Designing a minibinder for peptidoglycan recognition protein 3

The binder covers a helix, nearby loops and part of a strand on Branchiostoma peptidoglycan recognition protein 3, a surface mixing aromatic, polar and charged side chains. All structures and outcomes here are computed, not measured.

Target, possibly a single domain: GSQRWRSDGRCGPNYPAPDANPGECNPHAVDHCCSEWGWCGRETSHCTCSSCVDYSAGSSGTCPRIVSKSEWGSRATNYNVFLSLPVPKVVIHHSAGATCSTQSSCSLQVRNIQNYHMDGRGYSDIGYNFLVGNDGNVYEGRGWDRRGAHALNVNTESIGICFMGDFTSQKPTASAIAAAKSLISCGVSLGKIRSGYSLYGHRDVGSTACPGNLLYDDIKSWGRYVGAAAHHHHHH

Starting binder, 73 residues: MPRRNDDDDETEEGQVRNYERLVEFLRRRARPGRRPTARERGLAVGHAAFKADNPALFRDYPPEKEAFLDRLR

Folding the sequences together gives this model.
Amino acid sequence: GSQRWRSDGRCGPNYPAPDANPGECNPHAVDHCCSEWGWCGRETSHCTCSSCVDYSAGSSGTCPRIVSKSEWGSRATNYNVFLSLPVPKVVIHHSAGATCSTQSSCSLQVRNIQNYHMDGRGYSDIGYNFLVGNDGNVYEGRGWDRRGAHALNVNTESIGICFMGDFTSQKPTASAIAAAKSLISCGVSLGKIRSGYSLYGHRDVGSTACPGNLLYDDIKSWGRYVGAAAHHHHHH
Amino acid sequence: MPRRNDDDDETEEGQVRNYERLVEFLRRRARPGRRPTARERGLAVGHAAFKADNPALFRDYPPEKEAFLDRLR
């Protein structure tokens, strides 16, 4: 079995899960916190002690809707270069193109970006791991498991998330921002993103205006942002 | 040479070279009365986005070389 939690409600180092690791609690269950005594539960004694673990932390307890490659009409791709999971970094991008506010128009934008990346840049697939539309949906790019082509020198250790639009002088919709945050929390819960991950804008790890000034200003308030703050020391 | 990963063309010089190759590819196809394909629209959108994100690379780039791209988006 590959499941990270037990069916009997036990968790912790003395209670191996079917995947042979110390048992966790299902992040989508009501009882999503592991107590110091190895029980999954929902109460303060399960969630807030110094050794307690809240497996739903940073999410609503569910992953956002992800529009699959087949749903948005992806081209056939044959790319199987895998990340070492969980990744330590998340990088936020914008497409610098038009916004989109429906699944139909966002699906077209994803297809256009895929064509540019494959035909224009020579990539094996769209370069981002996921994209987010102003419709509040997440769109599957390379997914959780495959190495992206989105930020030089960090592709092997990051998940790249692209907001579709030019966010230099406007922010994404609240639903798009919420979807991206929910996706990241889902990725942590699924063991795809390290719980202590570092959040960057593309400009923090490359020479670019991406992800646009107003989106960049917004992500600086997200809890795991470390980009410009991580570099302040070397100039003084 | 065979690509080892998708990061191969990320130098500034390579980025501008790829941009110029695709501008010329699209120019040859931008005829009056011809409807652009979905692939050509995607390339035009991607080129515009790349330039918008990398203004320093294109500071001295003549805008007339790519004005036709607006008709493909």

Initially, the binder's second helix lays R39, L43 and F50 along the target helix bearing Y116, D119 and R121. Binder A49 and D53 reach the target's loops, and L22, on the first helix, meets target G120. Each variant is made from the best design so far and compared with it.

1. Is E12P/G46N/H47Y beneficial, detrimental or neutral? Prediction: Detrimental. Binder E12, on the first helix, has no steady target contact, while G46 and H47, on the second, graze target Y116. The variant cannot be placed reliably, and no single replacement can be blamed.

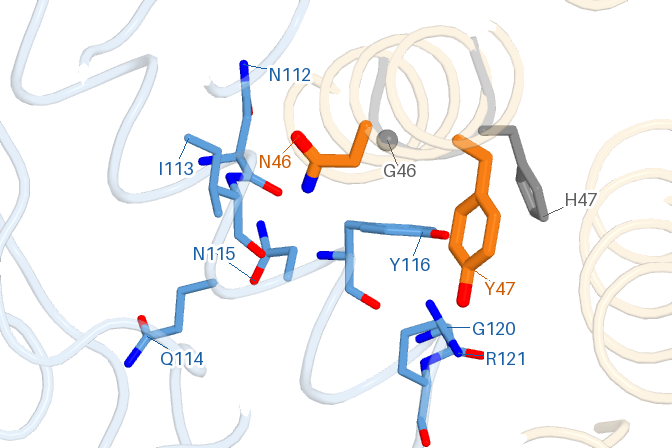
G46N and H47Y overlaid on the earlier pose near target I113 and Y116, with old side chains gray, new ones orange and target residues blue. These views use one predicted model apiece and draw its polar contacts as dashes; the text follows the consensus of the predictions, so the two can differ.

2. Does A49R weaken or strengthen the binder's grip? Prediction: Weakens it. Binder A49 rests against A96 in a target loop. With arginine the binding position becomes uncertain, perhaps because a long, charged side chain cannot fit where a methyl group sits.

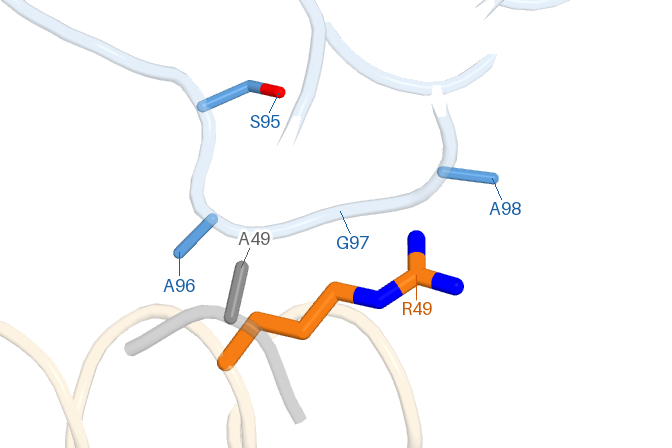
A49R beside target S95, A96 and G97.

3. Is binding impaired by G46K? Prediction: Yes, impaired. Binder G46 lies just within reach of target Y116, and lysine leaves no dependable arrangement. Its length, or the cost of burying its charge beside the ring, may be responsible.

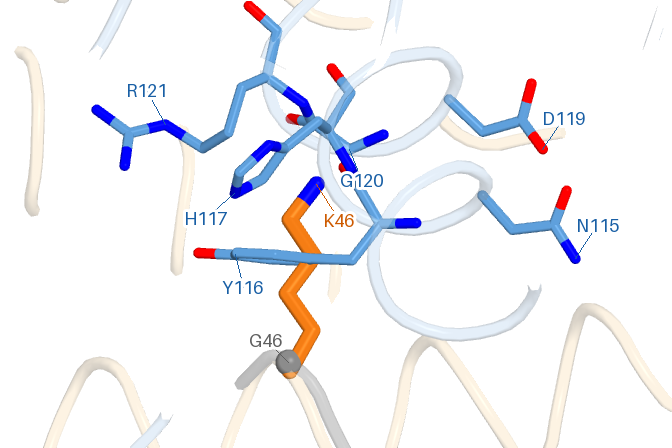
G46K overlaid on the earlier pose near target Y116, D119 and R121.

4. Would the L22M variant bind less well than the best design so far? Prediction: Yes, less well. Binder L22 lies against target G120, whereas the methionine variant has no convincing placement. Both side chains are hydrophobic, so leucine's branched shape may matter.

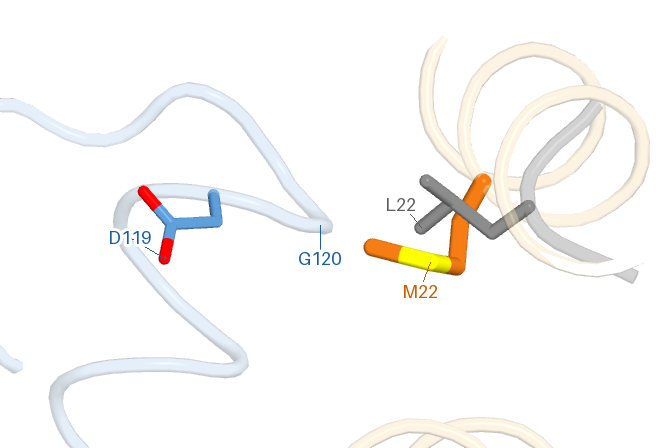
L22M near target D119 and G120.

5. Which label fits E10V: beneficial, detrimental or neutral? Prediction: Neutral. Binder loop residue E10 brushes target Y123 and L152. Valine keeps only the light touch on L152, and binder R39 stops nestling against target D119. The glutamate seems to contribute little in this pose.

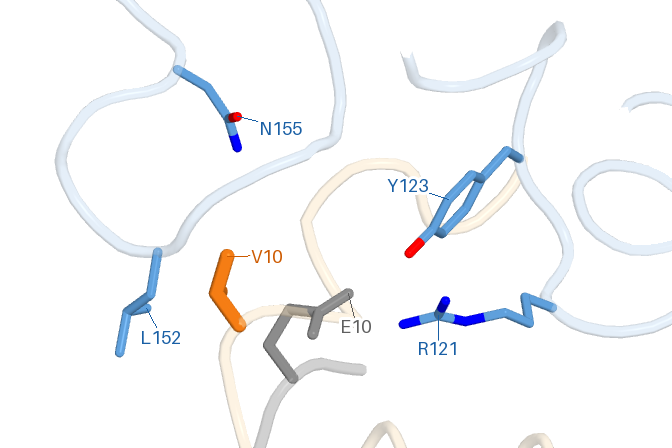
E10V near target Y123 and L152.

6. Does D6W loosen or tighten the binder's hold? Prediction: Neither, it is essentially unchanged. Binder loop residue D6 skims target Y79, Y123 and S124. Tryptophan finds no lasting partner despite the aromatic neighbours, and a new contact between binder L22 and target Y116 brings no net gain.

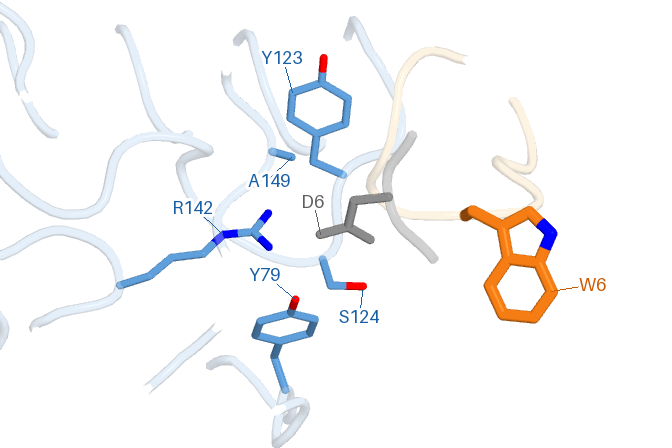
D6W near target Y79, Y123 and S124.

7. Does D6N/E12V/L43A impair binding? Prediction: Yes, and the complex becomes uncertain. Binder D6 and E12 have little or no target contact, but L43 presses against target Y116 and D119. Losing that hydrophobic bulk is a plausible cause, though it is not tested alone.

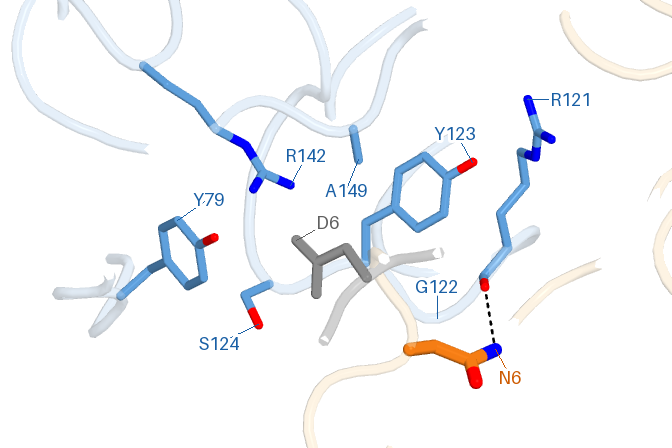
D6N near target Y79, Y123 and S124.

8. Would R3L/G42A/D53A bind less well than the best design so far? Prediction: Yes, less well, with no trustworthy placement. Binder R3 grazes target G122, and G42 has no steady partner. Binder D53 hydrogen-bonds to target H94 and, through backbone, to T208 and A209, while touching C210. Alanine cannot supply side-chain hydrogen bonds, which may matter, but the other replacements could contribute.

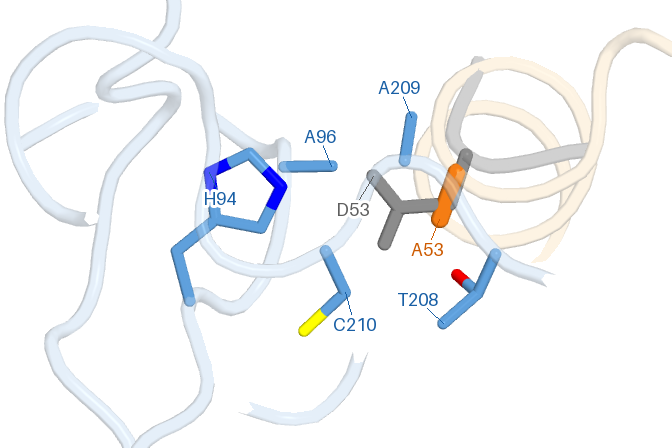
D53A overlaid on the earlier pose beside target H94, T208, A209 and C210.

9. Is E10Y/F50Y/D53P best called beneficial, detrimental or neutral? Prediction: Detrimental, with the binding position unresolved. Binder E10 is peripheral, F50 lies against target Y116 and R121, and D53 holds the hydrogen bonds just described. Proline removes both a carboxylate and a backbone NH, making it a suspect, although its effect is not isolated.

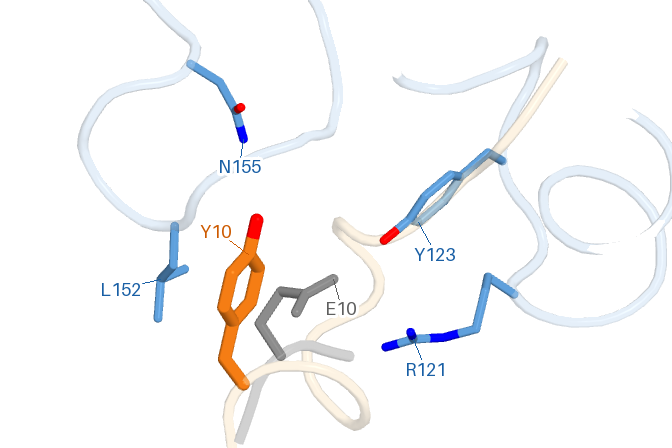
E10Y overlaid on the earlier pose near target R121, Y123 and L152.

10. Does G42L weaken or strengthen the grip? Prediction: Weakens it. Binder G42, on the second helix, has no steady target contact, yet leucine leaves the placement in doubt. The contacts do not explain this; crowding is one possibility.

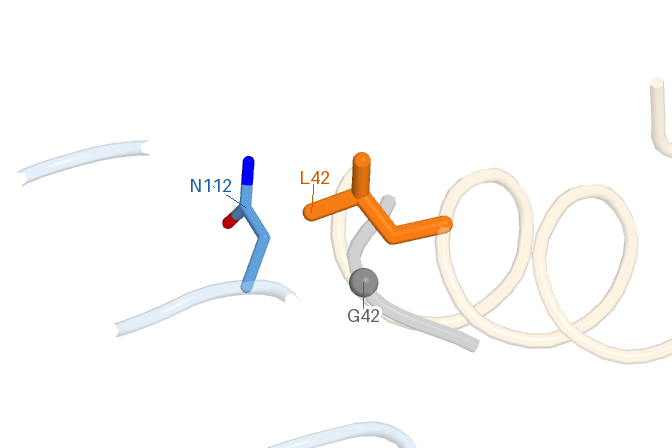
G42L near target N112.

11. Is binding impaired by E10A? Prediction: No, it is preserved. Alanine settles against target L152, which glutamate only brushes. Binder L22 gains target Y116, and binder R39 shifts its packing from target D119 to N115. These changes bring no clear advantage, so the starting design remains the best so far.

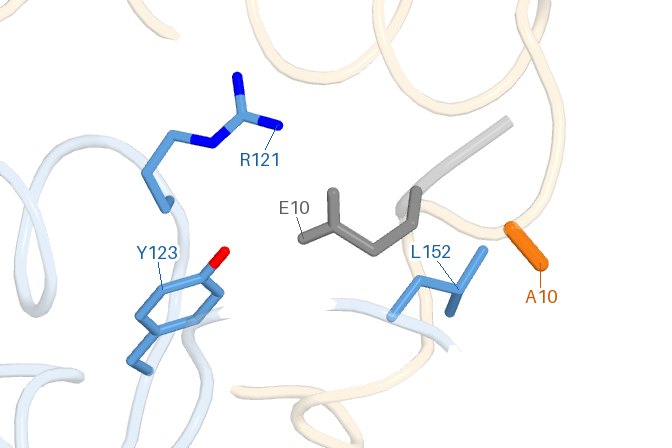
E10A near target Y123 and L152.

12. Would the G46D variant bind less well than the best design so far? Prediction: Yes, less well. The light touch of binder G46 on target Y116 gives way to an uncertain complex. As lysine also fares poorly, this site may disfavor charge of either sign.

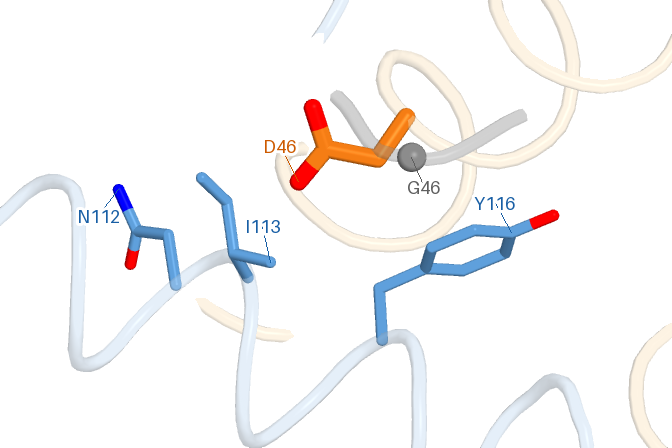
G46D near target N112, I113 and Y116.

13. How should R39Y be labelled: beneficial, detrimental or neutral? Prediction: Beneficial, by a large margin. Binder R39 forms a salt bridge with target D119. Tyrosine makes a hydrogen bond instead and lies against both N115 and D119. The pose shifts, with binder L22 gaining target Y116 and binder L43 leaving D119. A rigid ring with a polar tip may suit this helix better than a flexible, charged chain. R39Y is carried forward.

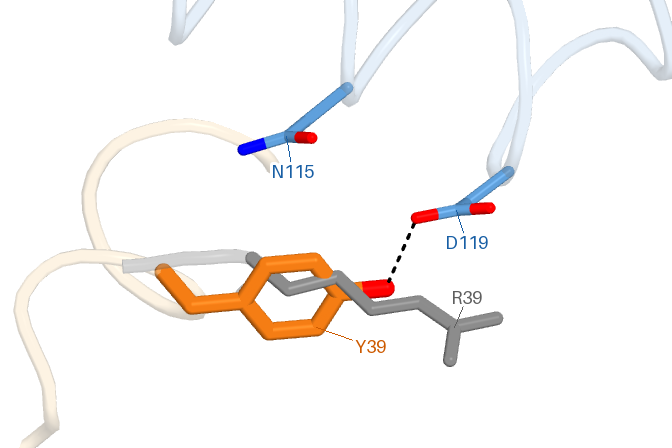
R39Y beside target N115 and D119.

14. Does H47A loosen or tighten the hold? Prediction: Tightens it. At binder position 47, histidine and alanine both touch target Y116 only lightly, and binder F50 loses its contact with that ring. The contacts do not explain the gain, though alanine may ease crowding or stabilize the helix. H47A is kept alongside R39Y.

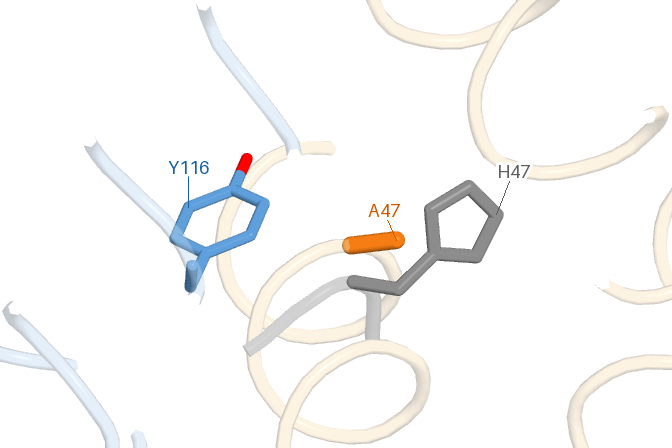
H47A beside target Y116.

15. Does Y61F impair binding? Prediction: No, it is preserved. Neither ring at this binder loop position steadily contacts the target. Elsewhere, binder N5 gains a backbone hydrogen bond with target G122, while binder D7 loses its bonds to target S124. The hydroxyl appears dispensable, but the replacement is not kept.

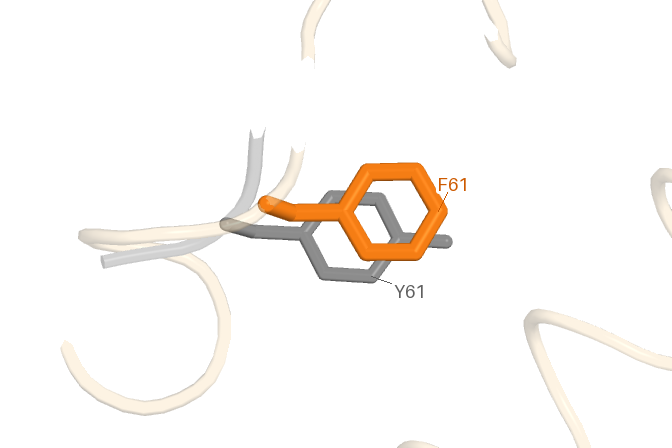
Y61F, with no target residue close enough to be drawn.

16. Would E12P/G46N/F50Q bind less well than the best design so far? Prediction: No, it would bind better. Binder P12 now brushes target L152, and N46 fits against target I113 and Y116. Where F50 only leans on target R121, Q50 hydrogen-bonds to it and also reaches Y116. The pose shifts, and binder D8 takes over from D7 at target Y123 and S124. Neutral amides may suit this partly aromatic, partly polar surface, but no replacement earns the credit alone. E12P and G46N also appear in the first variant, so their companions and background apparently matter. All three are kept.

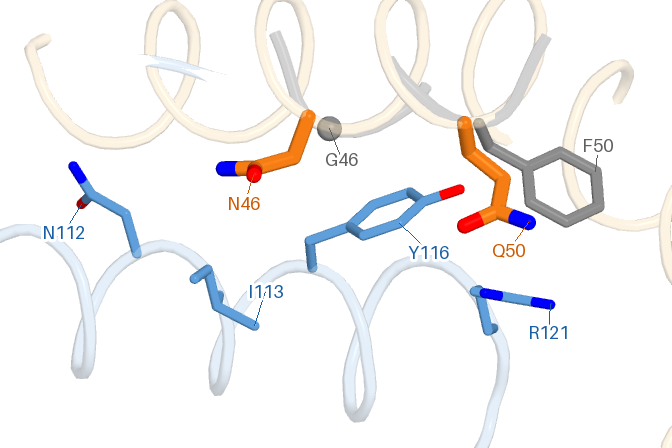
F50Q and G46N near target I113, Y116 and R121.

The best design overall carries E12P/R39Y/G46N/H47A/F50Q. It is predicted to bind far better than the start, with a confidently modelled interface.

Final binder: MPRRNDDDDETPEGQVRNYERLVEFLRRRARPGRRPTAYERGLAVNAAAQKADNPALFRDYPPEKEAFLDRLR

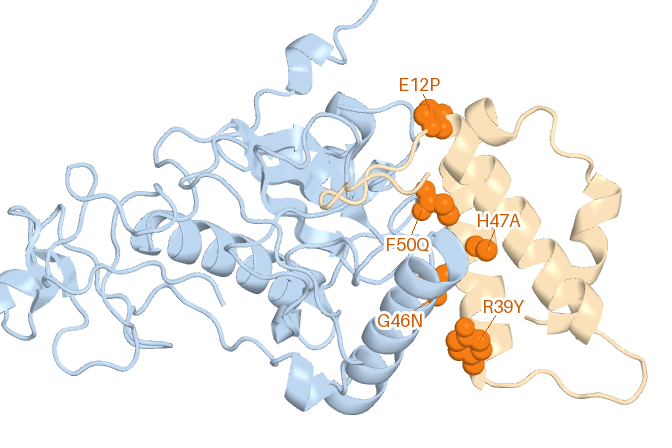
The final complex, with the target pale blue, the binder pale orange and side chains that differ from the start as orange spheres.

What does this target want from a binder? The predictions favor surrounding target Y116 with uncharged binder side chains: leucines at 22 and 43, a small alanine at 47 and, in combination, amides at 46 and 50. The clearest gain comes from tyrosine at binder 39, which covers target N115 and hydrogen-bonds to D119. Along the same binder helix, A49 fits against target A96, and D53 ties into target H94 and the T208–C210 loop.

In the final model, the binder's acidic loop adds salt bridges from D8 to target R142 and from E10 to target R121, although E10 is replaceable in the starting pose. Binder Q15, N18 and Q50 also meet R121.

The predictions argue against charge at binder 46, leucine at 42, arginine at 49 and methionine at 22. Replacing binder L43 or D53 also looks risky, though that evidence comes only from combined replacements.